# Editing a minibinder against a YCII-related protein

The target is a YCII-related domain-containing protein from Mycobacteriaceae.

Target sequence: MSAAPASLFLFRLIPPRPDFAQTMTDVEQQAMAQHMTYWETLLAAGRVVVYGPVADPEGVWGLGVLRAGDRAEALAIADADPSVVAGINTYEVLEILNGATG

Starting binder: SERERAFRYVLLAMLSPYTGGLSEEEKNEFHDFLVEKLAEEVEEIREARERGEGKYEALANYLMRLFREDPEAFKRKVEELAREFREELARR

In silico complex, binder last:
Amino acid sequence: MSAAPASLFLFRLIPPRPDFAQTMTDVEQQAMAQHMTYWETLLAAGRVVVYGPVADPEGVWGLGVLRAGDRAEALAIADADPSVVAGINTYEVLEILNGATG
Amino acid sequence: SERERAFRYVLLAMLSPYTGGLSEEEKNEFHDFLVEKLAEEVEEIREARERGEGKYEALANYLMRLFREDPEAFKRKVEELAREFREELARR
């Protein structure tokens, strides 16, 4: 990441079903382990403001806030998520306008 | 609760490289085993266990911190505890 401020992007990881967190198969669990490692690597590299599971009453989903130069870069990061590559999860990426961080 | 279910989900994913061959019930038991073993050395886990609330959150938070600080130490600790747990299962 350059010294200049990057834009901020909301990443929403969308599970394949509402009860995914309670019903993952072994293959899905393994993909989510790889997903966690991927996001830890991004965090260590300064590309992530925050990531984690969201305790939504309608079902747990994944949140990430990415630092990226533009939307195309944010999409490339999202496309490389192991759970997306595996065809398990889908995602949304949306720019955060005038984002402030602490 | 939804909070506790989310932390169970985190634990299932995080620990999956080490729980191959375990049933879903046995994976859940492994989480309890980890709470018991790590409460001896991790105050946050011990306090949560004593309250009877938040033990999986405390476990997940500790393990994620360990992974971030020293991934090799995380791997060694979880591998050792998984081996001990499997030995306990074999004695049943």

All structures and outcomes here are a model's predictions, and none has been measured.

## 1. A13S

The binder's A13, in helix 1, rests against target M32. With serine there, the predicted effect is positive, and the edit is kept. S13 still touches M32 and shows no new hydrogen bond to the target, so the contacts leave the gain unexplained.

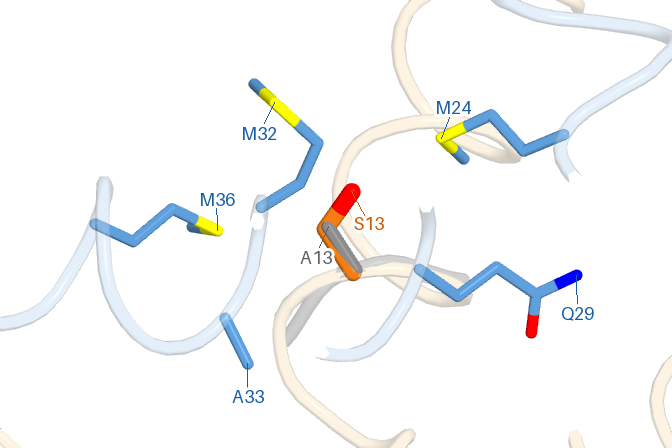
A13S, with the old side chain gray, the new one orange and target residues, including M32, blue. In every panel, a dashed line is a polar contact in that particular model; the text follows the consensus of the predictions, so the two can differ.

## 2. S13L

Leucine replaces the new serine beside target M32. This is predicted to weaken binding greatly, so S13 stays. L13 reaches target M24 and M36 as well as M32, but binder Y9 loses target F20, and binder S16 loses its packing and backbone hydrogen bond with target Q29. The extra bulk probably pushes these neighbors out of place.

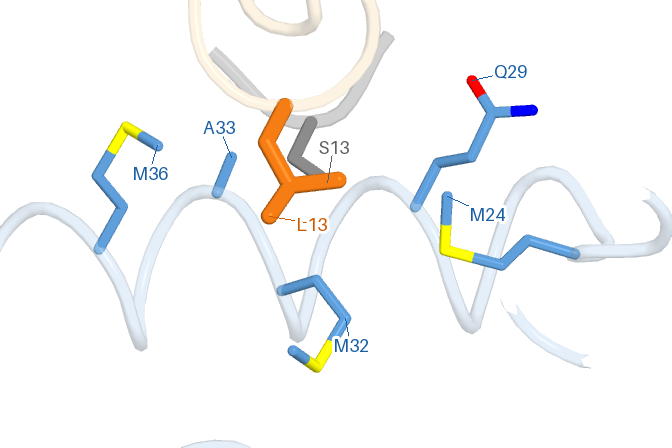
S13L beside target M24, M32 and M36.

## 3. Y9H

Binder Y9, in helix 1, lies among target F20, A21, M24, M32, P53 and V60. Histidine is predicted to be very damaging. The variant has no reliable placement on the target; a smaller, more polar ring may suit this nonpolar patch poorly.

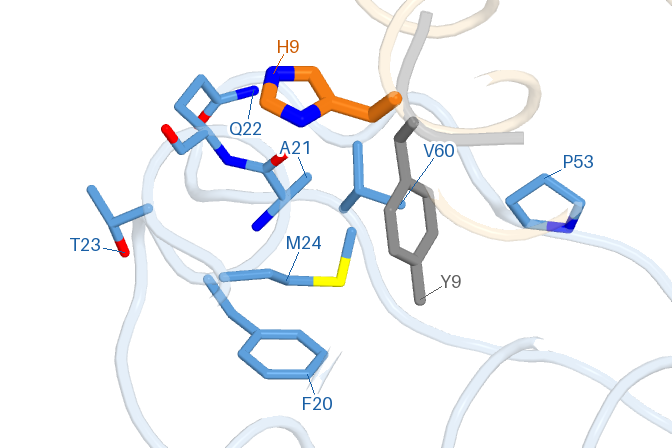
Y9H, overlaid on the earlier pose, near target F20, M24 and V60.

## 4. Y9L

The same tyrosine, spanning the target's nonpolar patch, becomes leucine. The edit is expected to hurt. L9 holds only target A21, and binder M64 leaves target E40. Binder A6 picks up target P53 and V60, and binder V10 picks up P53, but these contacts apparently cannot replace the ring's broad coverage.

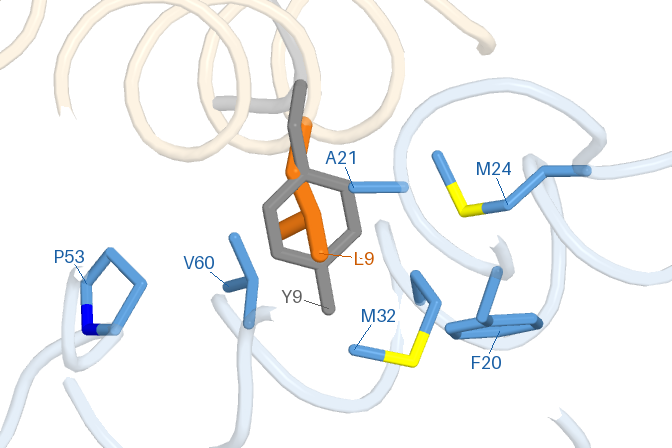
Y9L among target A21, M24, P53 and V60.

## 5. Y9I

Isoleucine takes the place of Y9 against the same patch. The predicted effect is strongly negative, and tyrosine remains. No dependable bound arrangement emerges, though a short, branched side chain plausibly lacks the necessary reach.

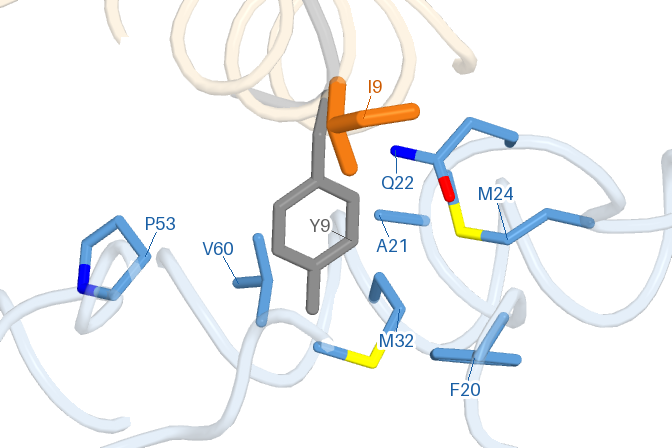
Y9I, overlaid on the earlier pose, near target A21, M24 and P53.

## 6. L12G

Glycine replaces L12 in binder helix 1, which only grazes target M24 and Q29. The change is predicted to be very harmful and is dropped. How this variant sits on the target is uncertain. Glycine removes nonpolar surface and tends to loosen helices, either of which could matter here.

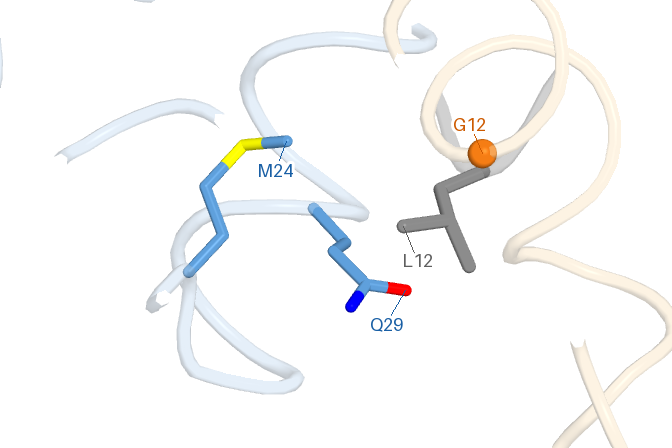
L12G beside target M24 and Q29.

## 7. M14Q

Binder M14, a helix 1 residue lying against target M36, becomes glutamine. This is predicted to weaken binding, so methionine stays. Q14 still meets M36, while binder Y9 loses target P53. A polar amide is probably a poorer partner for the target's hydrophobic methionine.

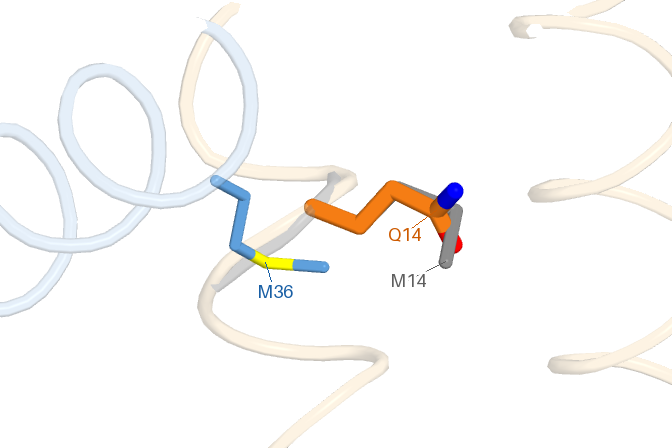
M14Q next to target M36.

## 8. R49L

R49, in binder helix 3, has no lasting contact with the target. Leucine here is expected to help, and it joins S13 in the best design so far. L49 makes no steady contact either. The interface offers no explanation, although an effect on the binder's own fold is possible.

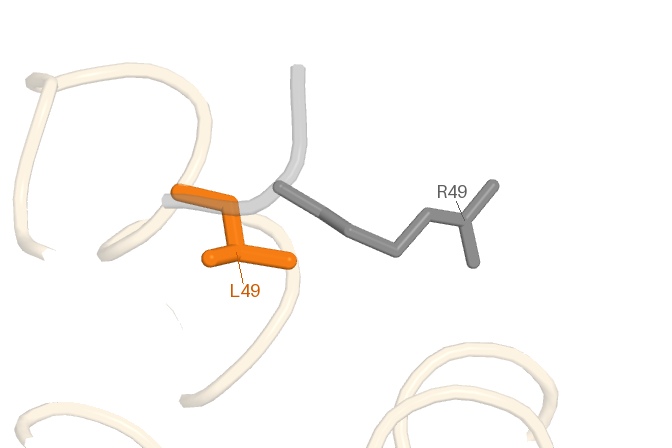
R49L, with no target residue near enough to show.

## 9. E40G

The binder's own E40, in helix 2 and without a regular partner on the target, becomes glycine. The edit is predicted to be harmless but no improvement, and is not carried forward. G40 also stays out of the interface, which may be why little changes.

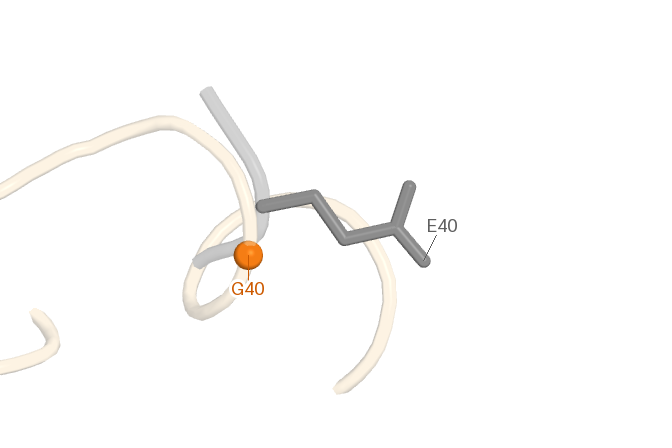
Binder E40G, with no target residue close enough to draw.

## 10. L12F

In the best design so far, binder L12 sits against target M24 and Q29. Phenylalanine is predicted to weaken binding sharply, so leucine is retained. F12 keeps Q29 but loses M24, even as binder E2 gains target D56 and binder Y9 gains target M32. Together with the glycine variant, this suggests that the position needs leucine's size and shape.

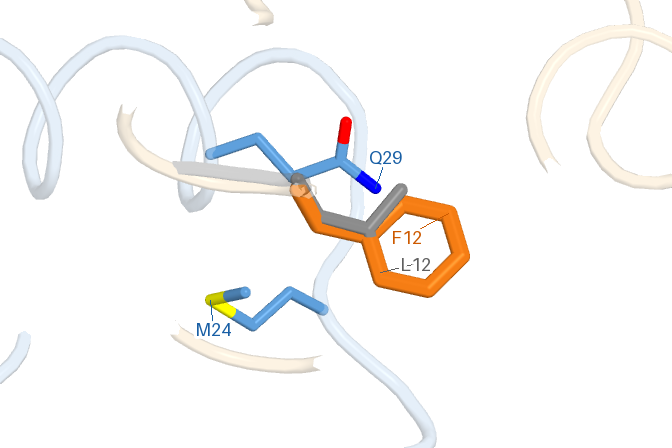
L12F near target M24 and Q29.

## 11. A6R

Arginine replaces A6, which brushes target V60 from binder helix 1. The edit is expected to hurt badly and is discarded. The model finds no trustworthy bound position. There may be too little room beside this target loop for a long, charged side chain.

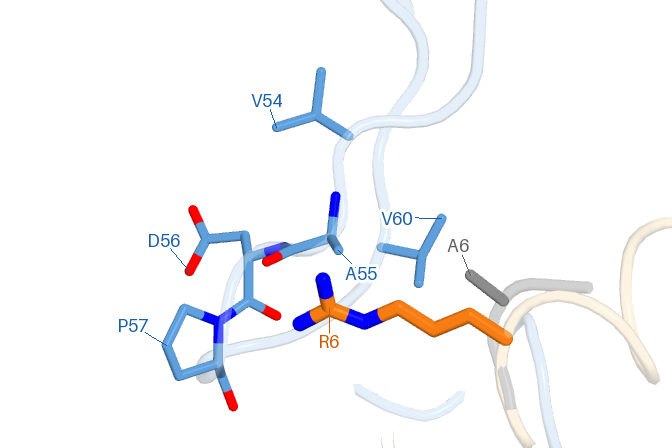
A6R, overlaid on the earlier pose, near target D56, P57 and V60.

## 12. Y9I

Isoleucine is tried again, now in the binder carrying L49, where Y9 touches target F20, A21, M24 and V60. It is predicted to be highly damaging, and Y9 stays. I9 retains only A21 and V60. Binder V10 gains target P53, while binder L12 loses target Q29. The loss of F20 and M24 supports the idea that tyrosine's reach matters.

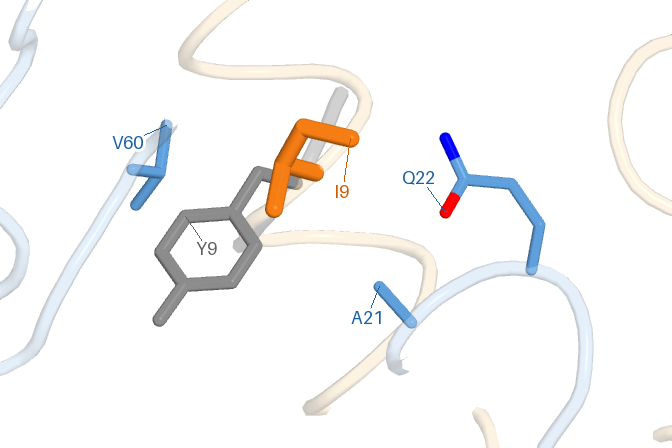
Y9I, with the old binder overlaid on the new pose, near target A21, Q22 and V60.

## 13. R68K

Binder R68, in helix 4, packs against target E40 and forms a salt bridge with it. For lysine, the predicted effect is negative, so arginine remains. K68 touches E40 but loses the salt bridge. Positive charge alone seems insufficient; arginine's longer reach and broad charged tip probably make the pairing possible.

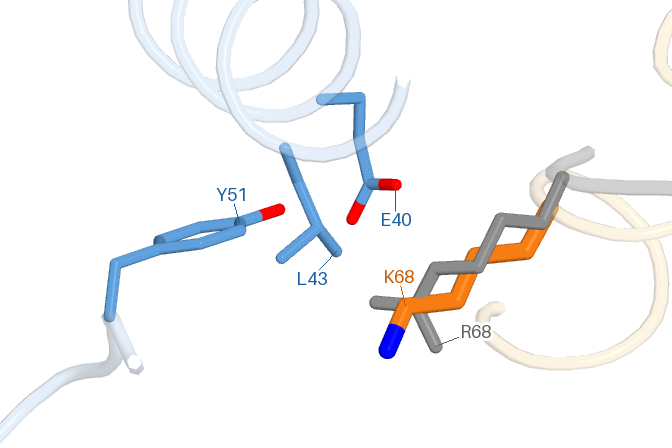
R68K beside target E40, L43 and Y51.

## 14. M14Q

Glutamine again replaces binder M14 against target M36, this time with L49 present. It is predicted to be very harmful and is set aside. The M36 contact persists, so a polarity mismatch remains the likely cause. The contacts do not show why the penalty is larger this time.

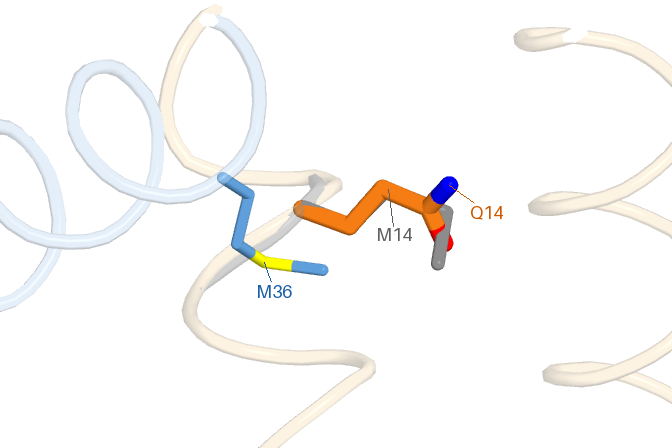
M14Q alongside target M36.

## 15. R5I

R5, in binder helix 1, leans on target Q22 and is changed to isoleucine. This is predicted to strengthen binding, and the variant becomes the best design so far. I5 keeps Q22, while binder Y9 gains target M32 and binder V10 gains target P53. The benefit may be indirect, with helix 1 settling more snugly onto the nonpolar patch.

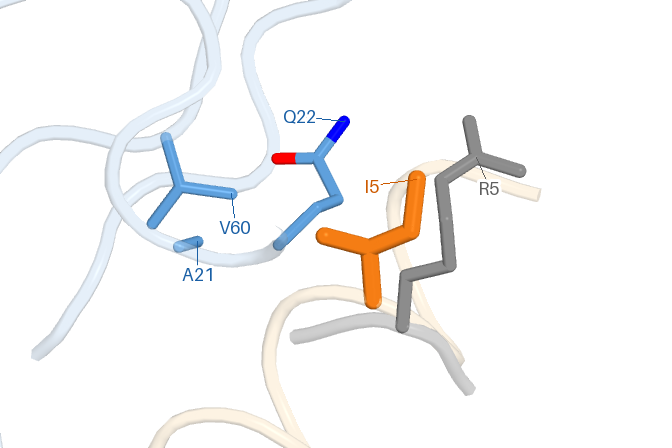
R5I near target A21, Q22 and V60.

## 16. E2R

Binder E2, at the start of helix 1, lies along target loop residues A55, D56 and P57. Arginine is expected to hurt and is not adopted. R2 touches P57 and hydrogen bonds to its backbone, and binder M64 gains target E40. However, R2 lets go of A55 and D56, a loss that seems to outweigh the new bond.

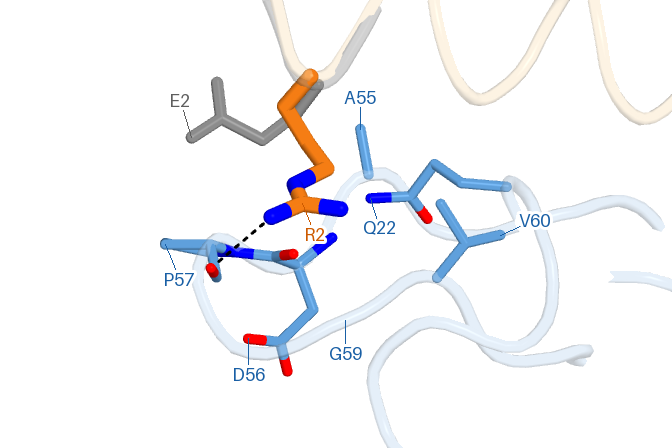
E2R beside target A55, D56 and P57.

## 17. E2K

Lysine replaces the same glutamate along target A55, D56 and P57. The predicted effect is negative, and E2 stays. Like arginine, K2 keeps only P57 and bonds to its backbone. Although a positive charge might look attractive near the acidic D56, contact along the loop appears to count for more.

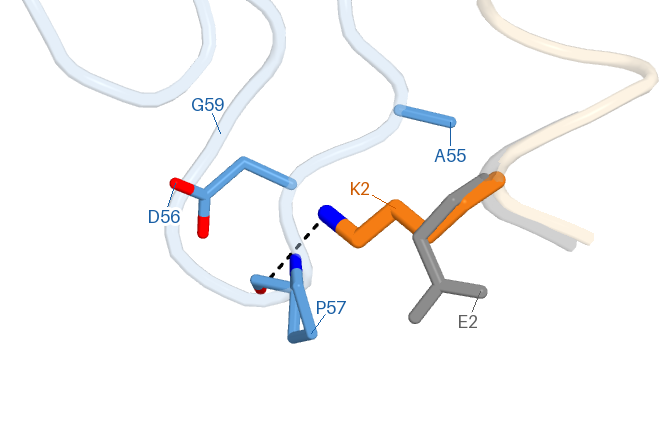
E2K near target A55, D56, P57 and G59.

## The final design

The best design overall carries A13S, R49L and R5I. Its interface is modelled with confidence, and it is predicted to bind far better than the starting binder.

Final sequence: SEREIAFRYVLLSMLSPYTGGLSEEEKNEFHDFLVEKLAEEVEEIREALERGEGKYEALANYLMRLFREDPEAFKRKVEELAREFREELARR

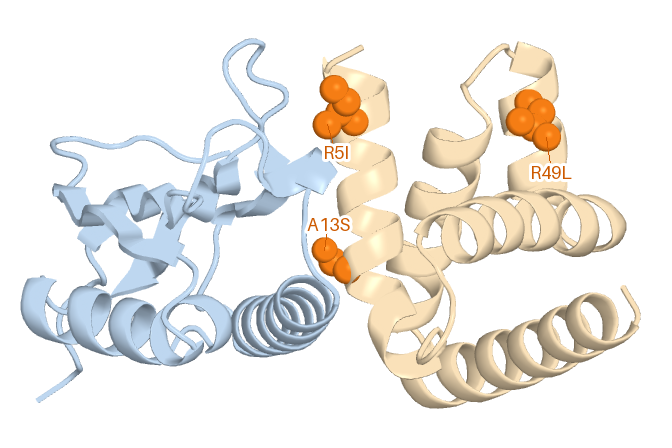
The final complex, with the target pale blue, the binder pale orange and the changed side chains as orange spheres.

## What this target wants from a binder

The predictions favor an interface carried by binder helix 1. At its center is Y9, whose large ring covers target F20, A21, M24, M32, P53 and V60. Around it, they favor leucine at binder position 12 against target M24 and Q29, methionine at 14 against target M36, and small residues at 6 and 13, with serine preferred at 13. Isoleucine suits position 5 beside target Q22, and glutamate suits position 2 along the target's A55–P57 loop. Away from the interface, leucine is preferred to arginine at 49.

Polar contacts flank this core. Arginine is favored at binder position 68, where it forms a salt bridge with target E40. Binder S16, E24 and K27 hydrogen bond to target Q29, and K27 pairs with target D26, though no variant tests these positions.

The predictions argue against smaller side chains at binder position 9, bulk at 6 or 13, glycine or phenylalanine at 12, a polar amide at 14, lysine at 68 and positive charge at 2.